A leucine on an exposed strand lies at the center of this site on the target, a beta-Ig-H3/fasciclin protein from Streptomyces. The binder is a 94-residue minibinder. Every structure and change in binding described here comes from prediction, not measurement.

Target sequence: MRMSRRAAQAALTAAVLGGSMIVTATPAAAATLAPSCVGRMVTQTTDGFDVLLSNKCGYEVSVRVDVSLAPDSPCYVMSKGTSKLYIYHGILGNYTRTINC

Starting binder: GDEDVIARLRRRHEALIEAGSSDVELVEANKGRDYLLVRLPPPSRRERREIRAVARRLPDRVRALFAADGSMALVALAEDLARLKRLYARARAA

Predicted structure:
Amino acid sequence: MRMSRRAAQAALTAAVLGGSMIVTATPAAAATLAPSCVGRMVTQTTDGFDVLLSNKCGYEVSVRVDVSLAPDSPCYVMSKGTSKLYIYHGILGNYTRTINC
Amino acid sequence: GDEDVIARLRRRHEALIEAGSSDVELVEANKGRDYLLVRLPPPSRRERREIRAVARRLPDRVRALFAADGSMALVALAEDLARLKRLYARARAA
């Protein structure tokens, strides 16, 4: 009978998958959420939306607006205590989150 | 109409700039356009509707951002920006 413990091969394949996939899936550009001290105020407009980003972190941040179904904003390097207004024009894109870049 | 609302907003921006208020901030936009954003005292429901309506009809002149609960408004006024920026710079230097 082959009820032998070949379940180990499933574990080994998981290790291979983990190793290979993790290495290839963790580029420096992997998205992480901006700190909660980066405020945002999102307002729908006739032809898109506005995002007011406010850096209240006490240190410099680099952030961008993640937009679904359209390109993201540029990366904004924001000194402490500053704000940036991102204006999106388009009917397909939606605000999703603010991420580090 | 719309010009009356814009005139009231302009007077508020000027008053806050003159007072040296921290409720006025120069903010850069991604389209190479700067704005002066003003935190307003909580506007009435009617005033919020008026400001939103102008911002919808004239988005190049007014942009309006309200907190989710409607308690705080940040209003960008693009017209007369060169003059307002000079006033802003003077108020900060004083």
């Amino acid at each position: 009978m082959r009820m032998s413990r070949r379940a180990a091969q499933a574990a080994l394949t998981a290790a291979v998958l983990g190793g290979s996939m993790i290495v290839t899936a963790t580029p420096a550009a992997a998205a992480t959420l901006a700190p909660s001290c980066v405020g945002r105020m999102v307002t729908q407009t006739t032809d898109g939306f506005d995002v007011l980003l406010s850096n209240k972190c006490g240190y410099e941040v680099s952030v961008r607006v993640d937009v679904s179904l359209a390109p993201d904003s540029p990366c904004y390097v924001m000194s402490k205590g500053t704000s940036k207004l991102y204006i999106y024009h388009g009917i397909l894109g939606n605000y999703t989150r603010t991420i580090n870049c | 109409g719309d010009e009356d609302v814009i005139a009231r907003l302009r007077r508020r921006h000027e008053a806050l700039i003159e007072a040296g208020s921290s409720d006025v901030e120069l903010v850069e936009a991604n389209k190479g356009r700067d704005y002066l954003l003003v935190r307003l005292p909580p506007p009435s429901r009617r005033e919020r509707r008026e400001i939103r309506a102008v911002a919808r009809r004239l988005p190049d002149r007014v942009r309006a951002l309200f907190a989710a609960d409607g308690s705080m408004a940040l209003v960008a006024l693009a017209e007369d920006l060169a003059r307002l920026k000079r006033l802003y710079a003077r108020a900060r230097a004083a």

That leucine is the target's L85. The binder's first strand pairs with its backbone, while the other binder strands reach the target's M41, T43, D50, L52 and I87. Each round makes one or more replacements in the parent sequence, meaning the best design so far.

## Round 1

Is K31E predicted to make a worse binder than the parent sequence? Yes, a far worse one. The binder's K31 sits in a loop and has no steady contact with the target, yet reversing its charge leaves no reliable model of the complex. The contacts do not explain this loss.

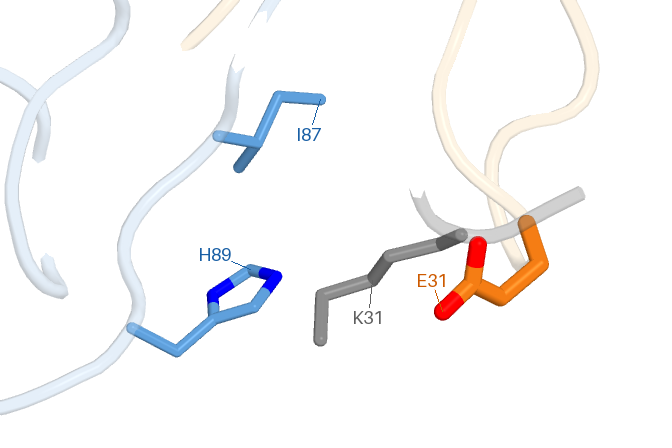
K31E near the target's I87 and H89, with the old side chain gray, the new one orange and target residues blue. Each close-up shows one of several predicted models, with close polar atoms joined by dashes; a bond that most other predictions lack is treated as absent in the text.

## Round 2

Is predicted binding preserved with E25L and A29Q? No, it is greatly reduced. In the parent's first strand, E25 hydrogen-bonds to the side chain and backbone of the target's S83, and A29 rests against the target's L85. A leucine side chain cannot make those bonds, and glutamine may crowd the strand pairing. Either could be why the variant has no dependable placement.

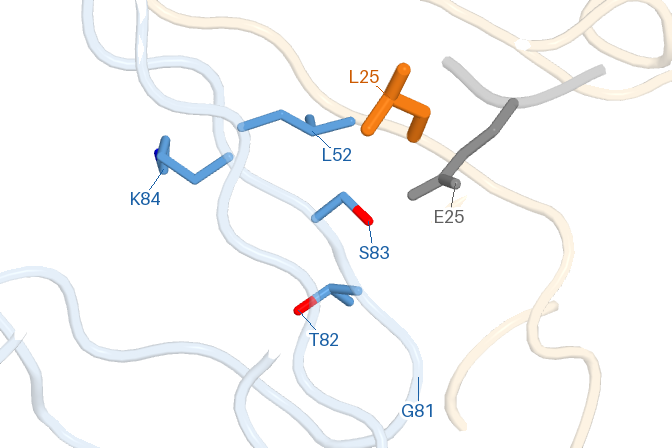
E25L beside the target's T82, S83 and K84.

## Round 3

What is the computed outcome of V27L with R63I? A large reduction in binding. The parent's V27, in the first strand, lies along target residues S83 to L85. Its R63, in the third, forms a salt bridge with the target's D50 and leans on I87. Isoleucine gives up that charge pairing and leucine adds bulk, but the variant's position is uncertain and neither effect is isolated.

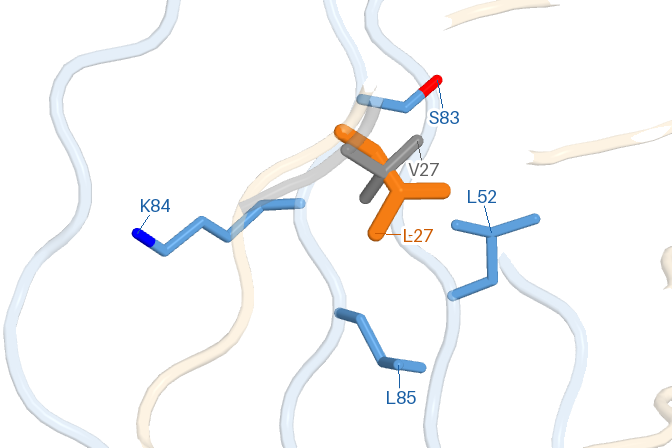
V27L with the target's S83, K84 and L85.

## Round 4

Is L65K predicted to be a gain-of-affinity replacement? No, expected affinity falls sharply. The binder's L65, in the third strand, sits against the target's M41 and T43. Lysine probably brings a charge into a largely nonpolar contact, and no convincing complex emerges.

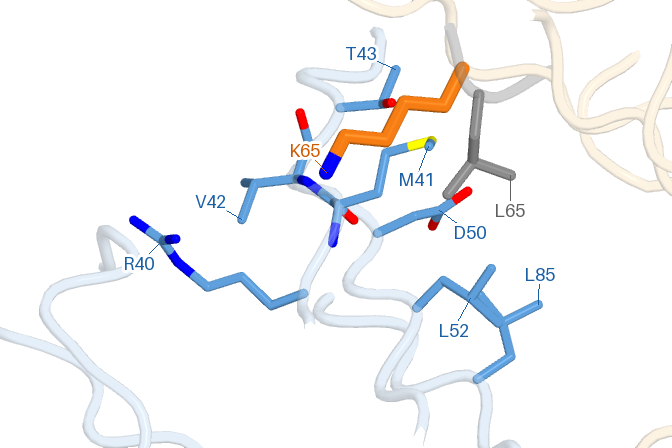
L65K laid onto the parent's pose, near the target's M41, T43 and D50.

## Round 5

Does L74V leave the binder worse than the parent sequence? No, it is predicted to bind better. Valine keeps this fourth-strand position in contact with the target's M41 and L52, and the binder's F66 gains a backbone hydrogen bond to the target's T43. The smaller side chain, which suits strands well, may let the surfaces settle closer. L74V is carried forward.

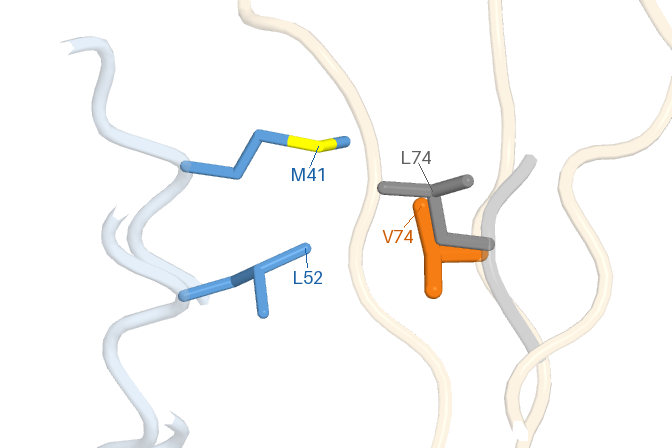
L74V with the target's M41 and L52.

## Round 6

Does modelled binding survive E25F and A67E? No, it drops steeply, with no clear docking arrangement. Phenylalanine cannot reproduce the hydrogen bonds from the binder's E25 to the target's S83. The binder's A67, in a loop, only grazes the target's M41, and glutamate would put a charge near that nonpolar side chain. Both replacements may contribute.

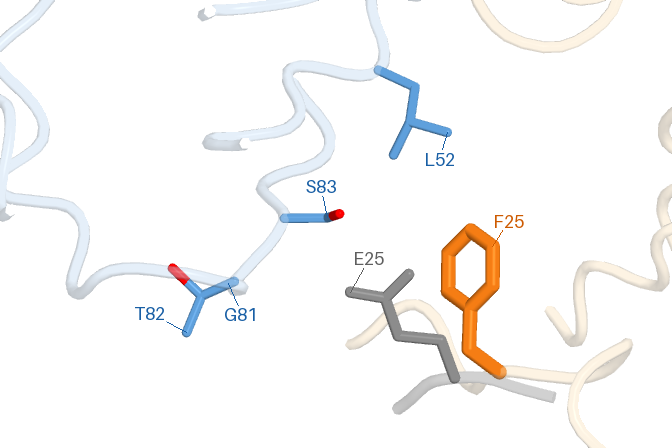
E25F superimposed on the parent's pose, near the target's G81, T82 and S83.

## Round 7

What do E28Q and A64Q do to predicted binding? They reduce it greatly. The parent's E28 pairs with the backbone of the target's L85 and forms a salt bridge with K84, while its third-strand A64 just brushes the target's T43. Glutamine removes the charge at 28 and may be too large at 64. Without a trustworthy structure of the variant, the cause stays open.

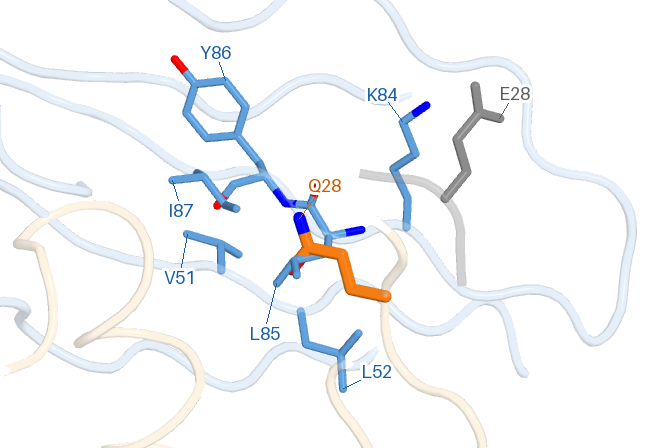
E28Q laid onto the parent's pose, beside the target's K84, L85 and Y86.

## Round 8

Do Y35L and A64G raise computed affinity? No, it falls a long way, and the binder finds no definite position. In the parent's second strand, Y35 covers the target's L85 and I87. Leucine may cover them less well than the ring does, and glycine at 64 may loosen the binder's third strand.

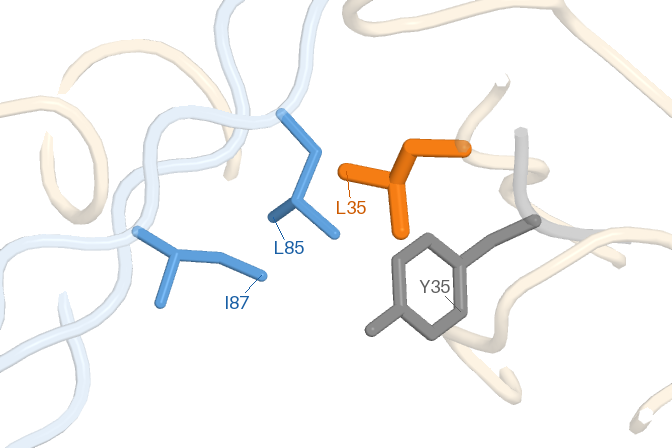
Y35L overlaid on the parent's pose, with the target's L85 and I87.

## Round 9

With V74 now in the parent sequence, does K31E make a worse binder? Yes, predicted binding is again far worse. The loop lysine still has no lasting partner on the target, and the variant again cannot be placed reliably, so the contacts offer no explanation.

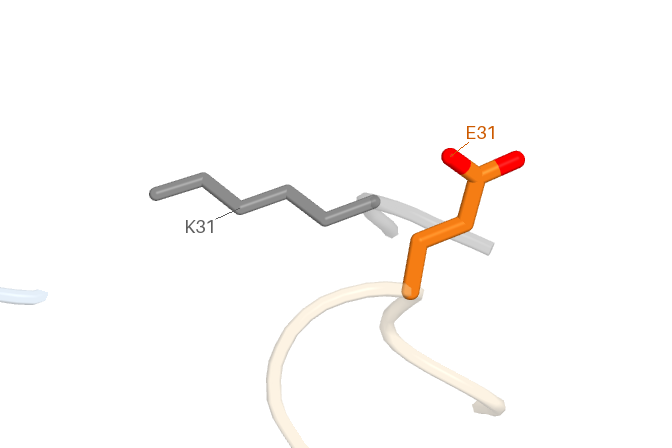
K31E laid onto the parent's pose, with no target residue close enough to draw.

## Round 10

Is predicted binding preserved in the L65R variant? No, it is greatly reduced, and the bound arrangement is uncertain. In this parent, L65 touches the target's M41, T43, D50 and V51. The nearby aspartate might seem to invite a positive charge, but arginine fares as lysine does, suggesting that this spot needs nonpolar packing.

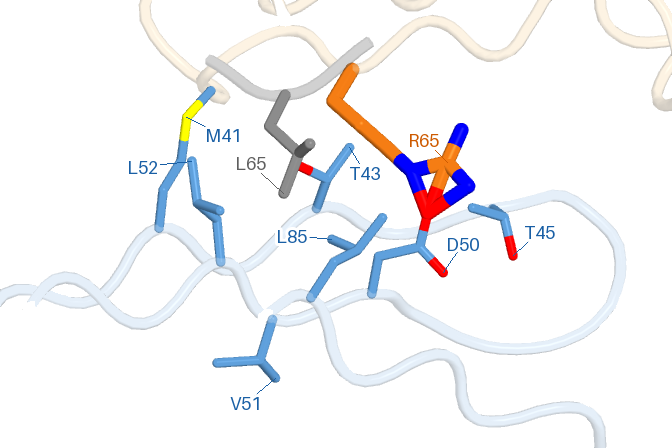
L65R among the target's M41, T43, D50 and V51.

## Round 11

What is the modelled outcome of A29L with N30Y? A large reduction in binding. The parent's A29 fits against the target's L85 and I87. Its N30 hydrogen-bonds to the backbone of both and lies against the target's Y86 and I87. Larger side chains may push the paired strands apart, although the variant yields no firm structure to confirm this.

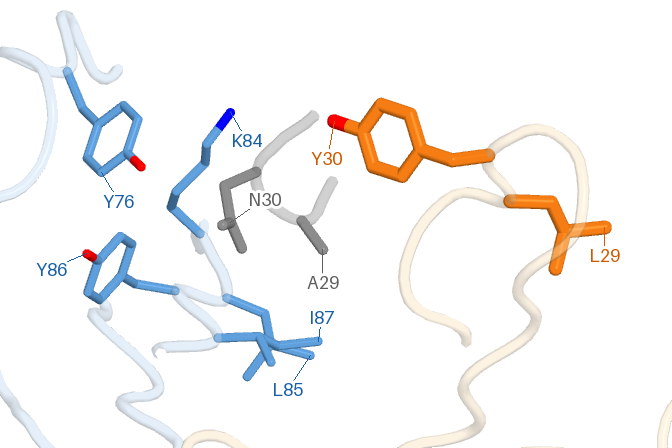
N30Y and A29L set onto the parent's pose, near the target's L85, Y86 and I87.

## Round 12

Do E25D and V74N bring a gain in predicted affinity? No, they bring a large loss, with no well-defined complex. Aspartate keeps the charge of the binder's E25 but may be too short to reach the target's S83. Asparagine at 74 would set a polar amide against the target's nonpolar M41 and L52. Either could account for the result.

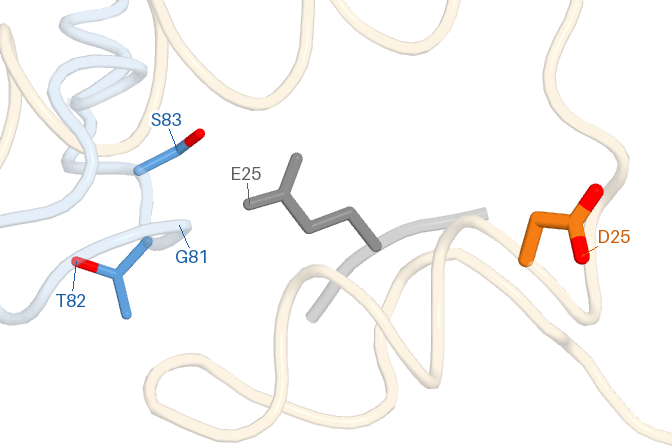
E25D laid onto the parent's pose, beside the target's G81, T82 and S83.

## Round 13

Is the binder worse than the parent sequence after K31E and L65F? No, it is predicted to bind far better. The binder's F65 keeps the leucine's contacts with the target's M41, T43, D50 and V51, and extends to L52 and L85. The binder's R63 now also presses against the target's D50, and the backbone hydrogen bond to the target's T43 shifts from binder F66 to A64.

The binder's E31 makes no steady contact, and K31E alone does badly in earlier rounds. The ring filling out a nonpolar patch is therefore the likelier cause, though L65F is not tested alone. Both replacements are carried forward.

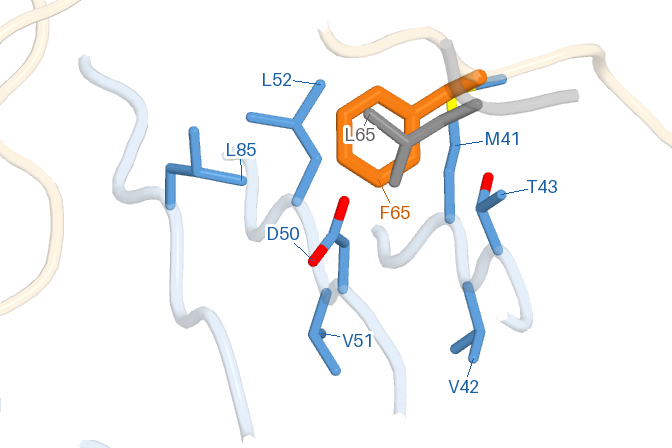
L65F among the target's M41, T43, D50, V51, L52 and L85.

## Round 14

Is computed binding preserved with R39K? No, it is reduced. In the parent's second strand, R39 hydrogen-bonds to the target's S83, whereas lysine holds no steady contact. Since the charge is unchanged, arginine's longer reach and broader hydrogen-bonding group are probably what matter.

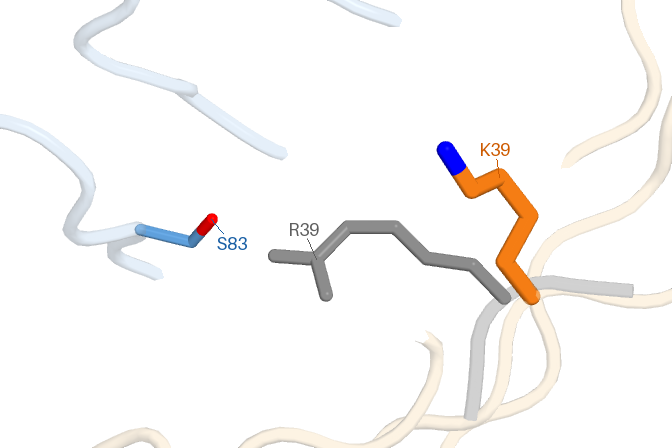
R39K with the target's S83.

## Round 15

What is the predicted binding outcome of A29S with N30D? No meaningful shift. The binder's S29 touches the target's L85 and I87 as alanine does. Its D30 keeps the contact with target Y86 and the hydrogen bond to the I87 backbone, trades packing against I87 for Y76, and pairs with the L85 backbone. The binder's E31 now meets the target's I87. Similarly sized side chains seem to be tolerated here, but the parent sequence stays as it is.

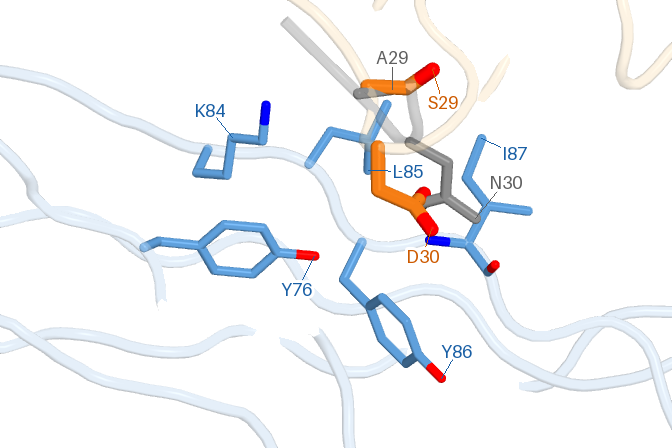
N30D and A29S with the target's Y76, L85, Y86 and I87.

## Round 16

Do F65L and V74F improve expected affinity? No, they lower it greatly. Both binder positions touch the same target residues as before. However, the binder's R39 loses its hydrogen bond to the target's S83, and the backbone bond to the target's T43 returns from binder A64 to F66. Moving the ring from 65 to 74 may change how the sheet sits, but the two replacements' effects cannot be separated.

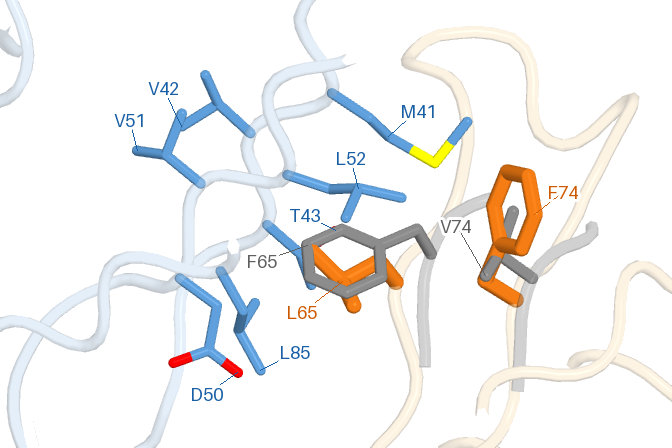
F65L and V74F near the target's M41, T43, L52 and L85.

## Round 17

Does E28K make a worse binder than the parent sequence? No, it is predicted to bind about the same, and it is not carried forward. In this parent, E28 bonds to the target's L85 through the backbone and lacks the earlier salt bridge. The binder's K28 makes a backbone hydrogen bond to the target's K84 instead. Contacts made through the backbone may explain why reversing the charge matters so little here.

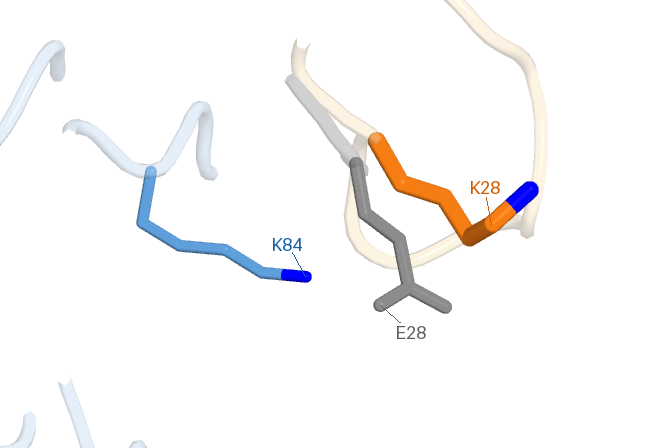
E28K beside the target's K84.

## What this target wants

The best design overall carries K31E, L65F and L74V. It is predicted to bind far better than the starting binder, and its interface is modelled with confidence.

Final binder: GDEDVIARLRRRHEALIEAGSSDVELVEANEGRDYLLVRLPPPSRRERREIRAVARRLPDRVRAFFAADGSMAVVALAEDLARLKRLYARARAA

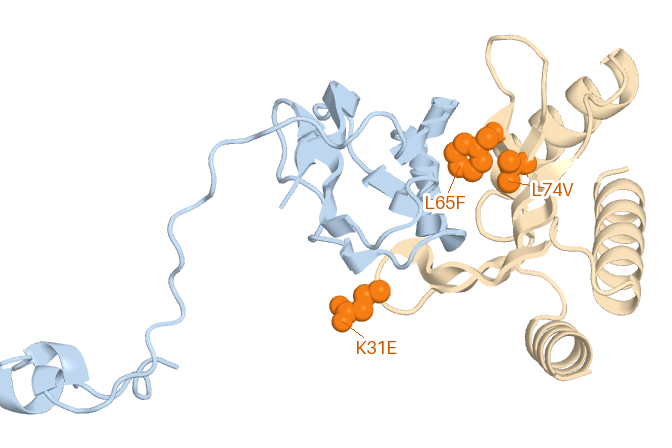
The whole final complex, with the target pale blue, the binder pale orange and the side chains that differ from the start as orange spheres.

The predictions favor a binder sheet that pairs with the target's strand around L85 and covers the nonpolar patch at M41 and L52. On the binder, the best combination for that patch is phenylalanine at 65 with a compact valine at 74. Around it, they favor keeping binder E25 and R39 for hydrogen bonds to the target's S83, R63 opposite the target's D50, and Y35 over the target's L85 and I87. Of these, only R39 is tested alone.

Small side chains appear to suit binder positions 27, 29, 30 and 64, although that evidence comes from paired replacements. Position 28 accepts either charge in the final design. The predictions argue against a positive charge at 65, moving the ring from 65 to 74, and K31E without F65. More tentatively, they also disfavor a polar residue at 74 and added bulk along the paired strand.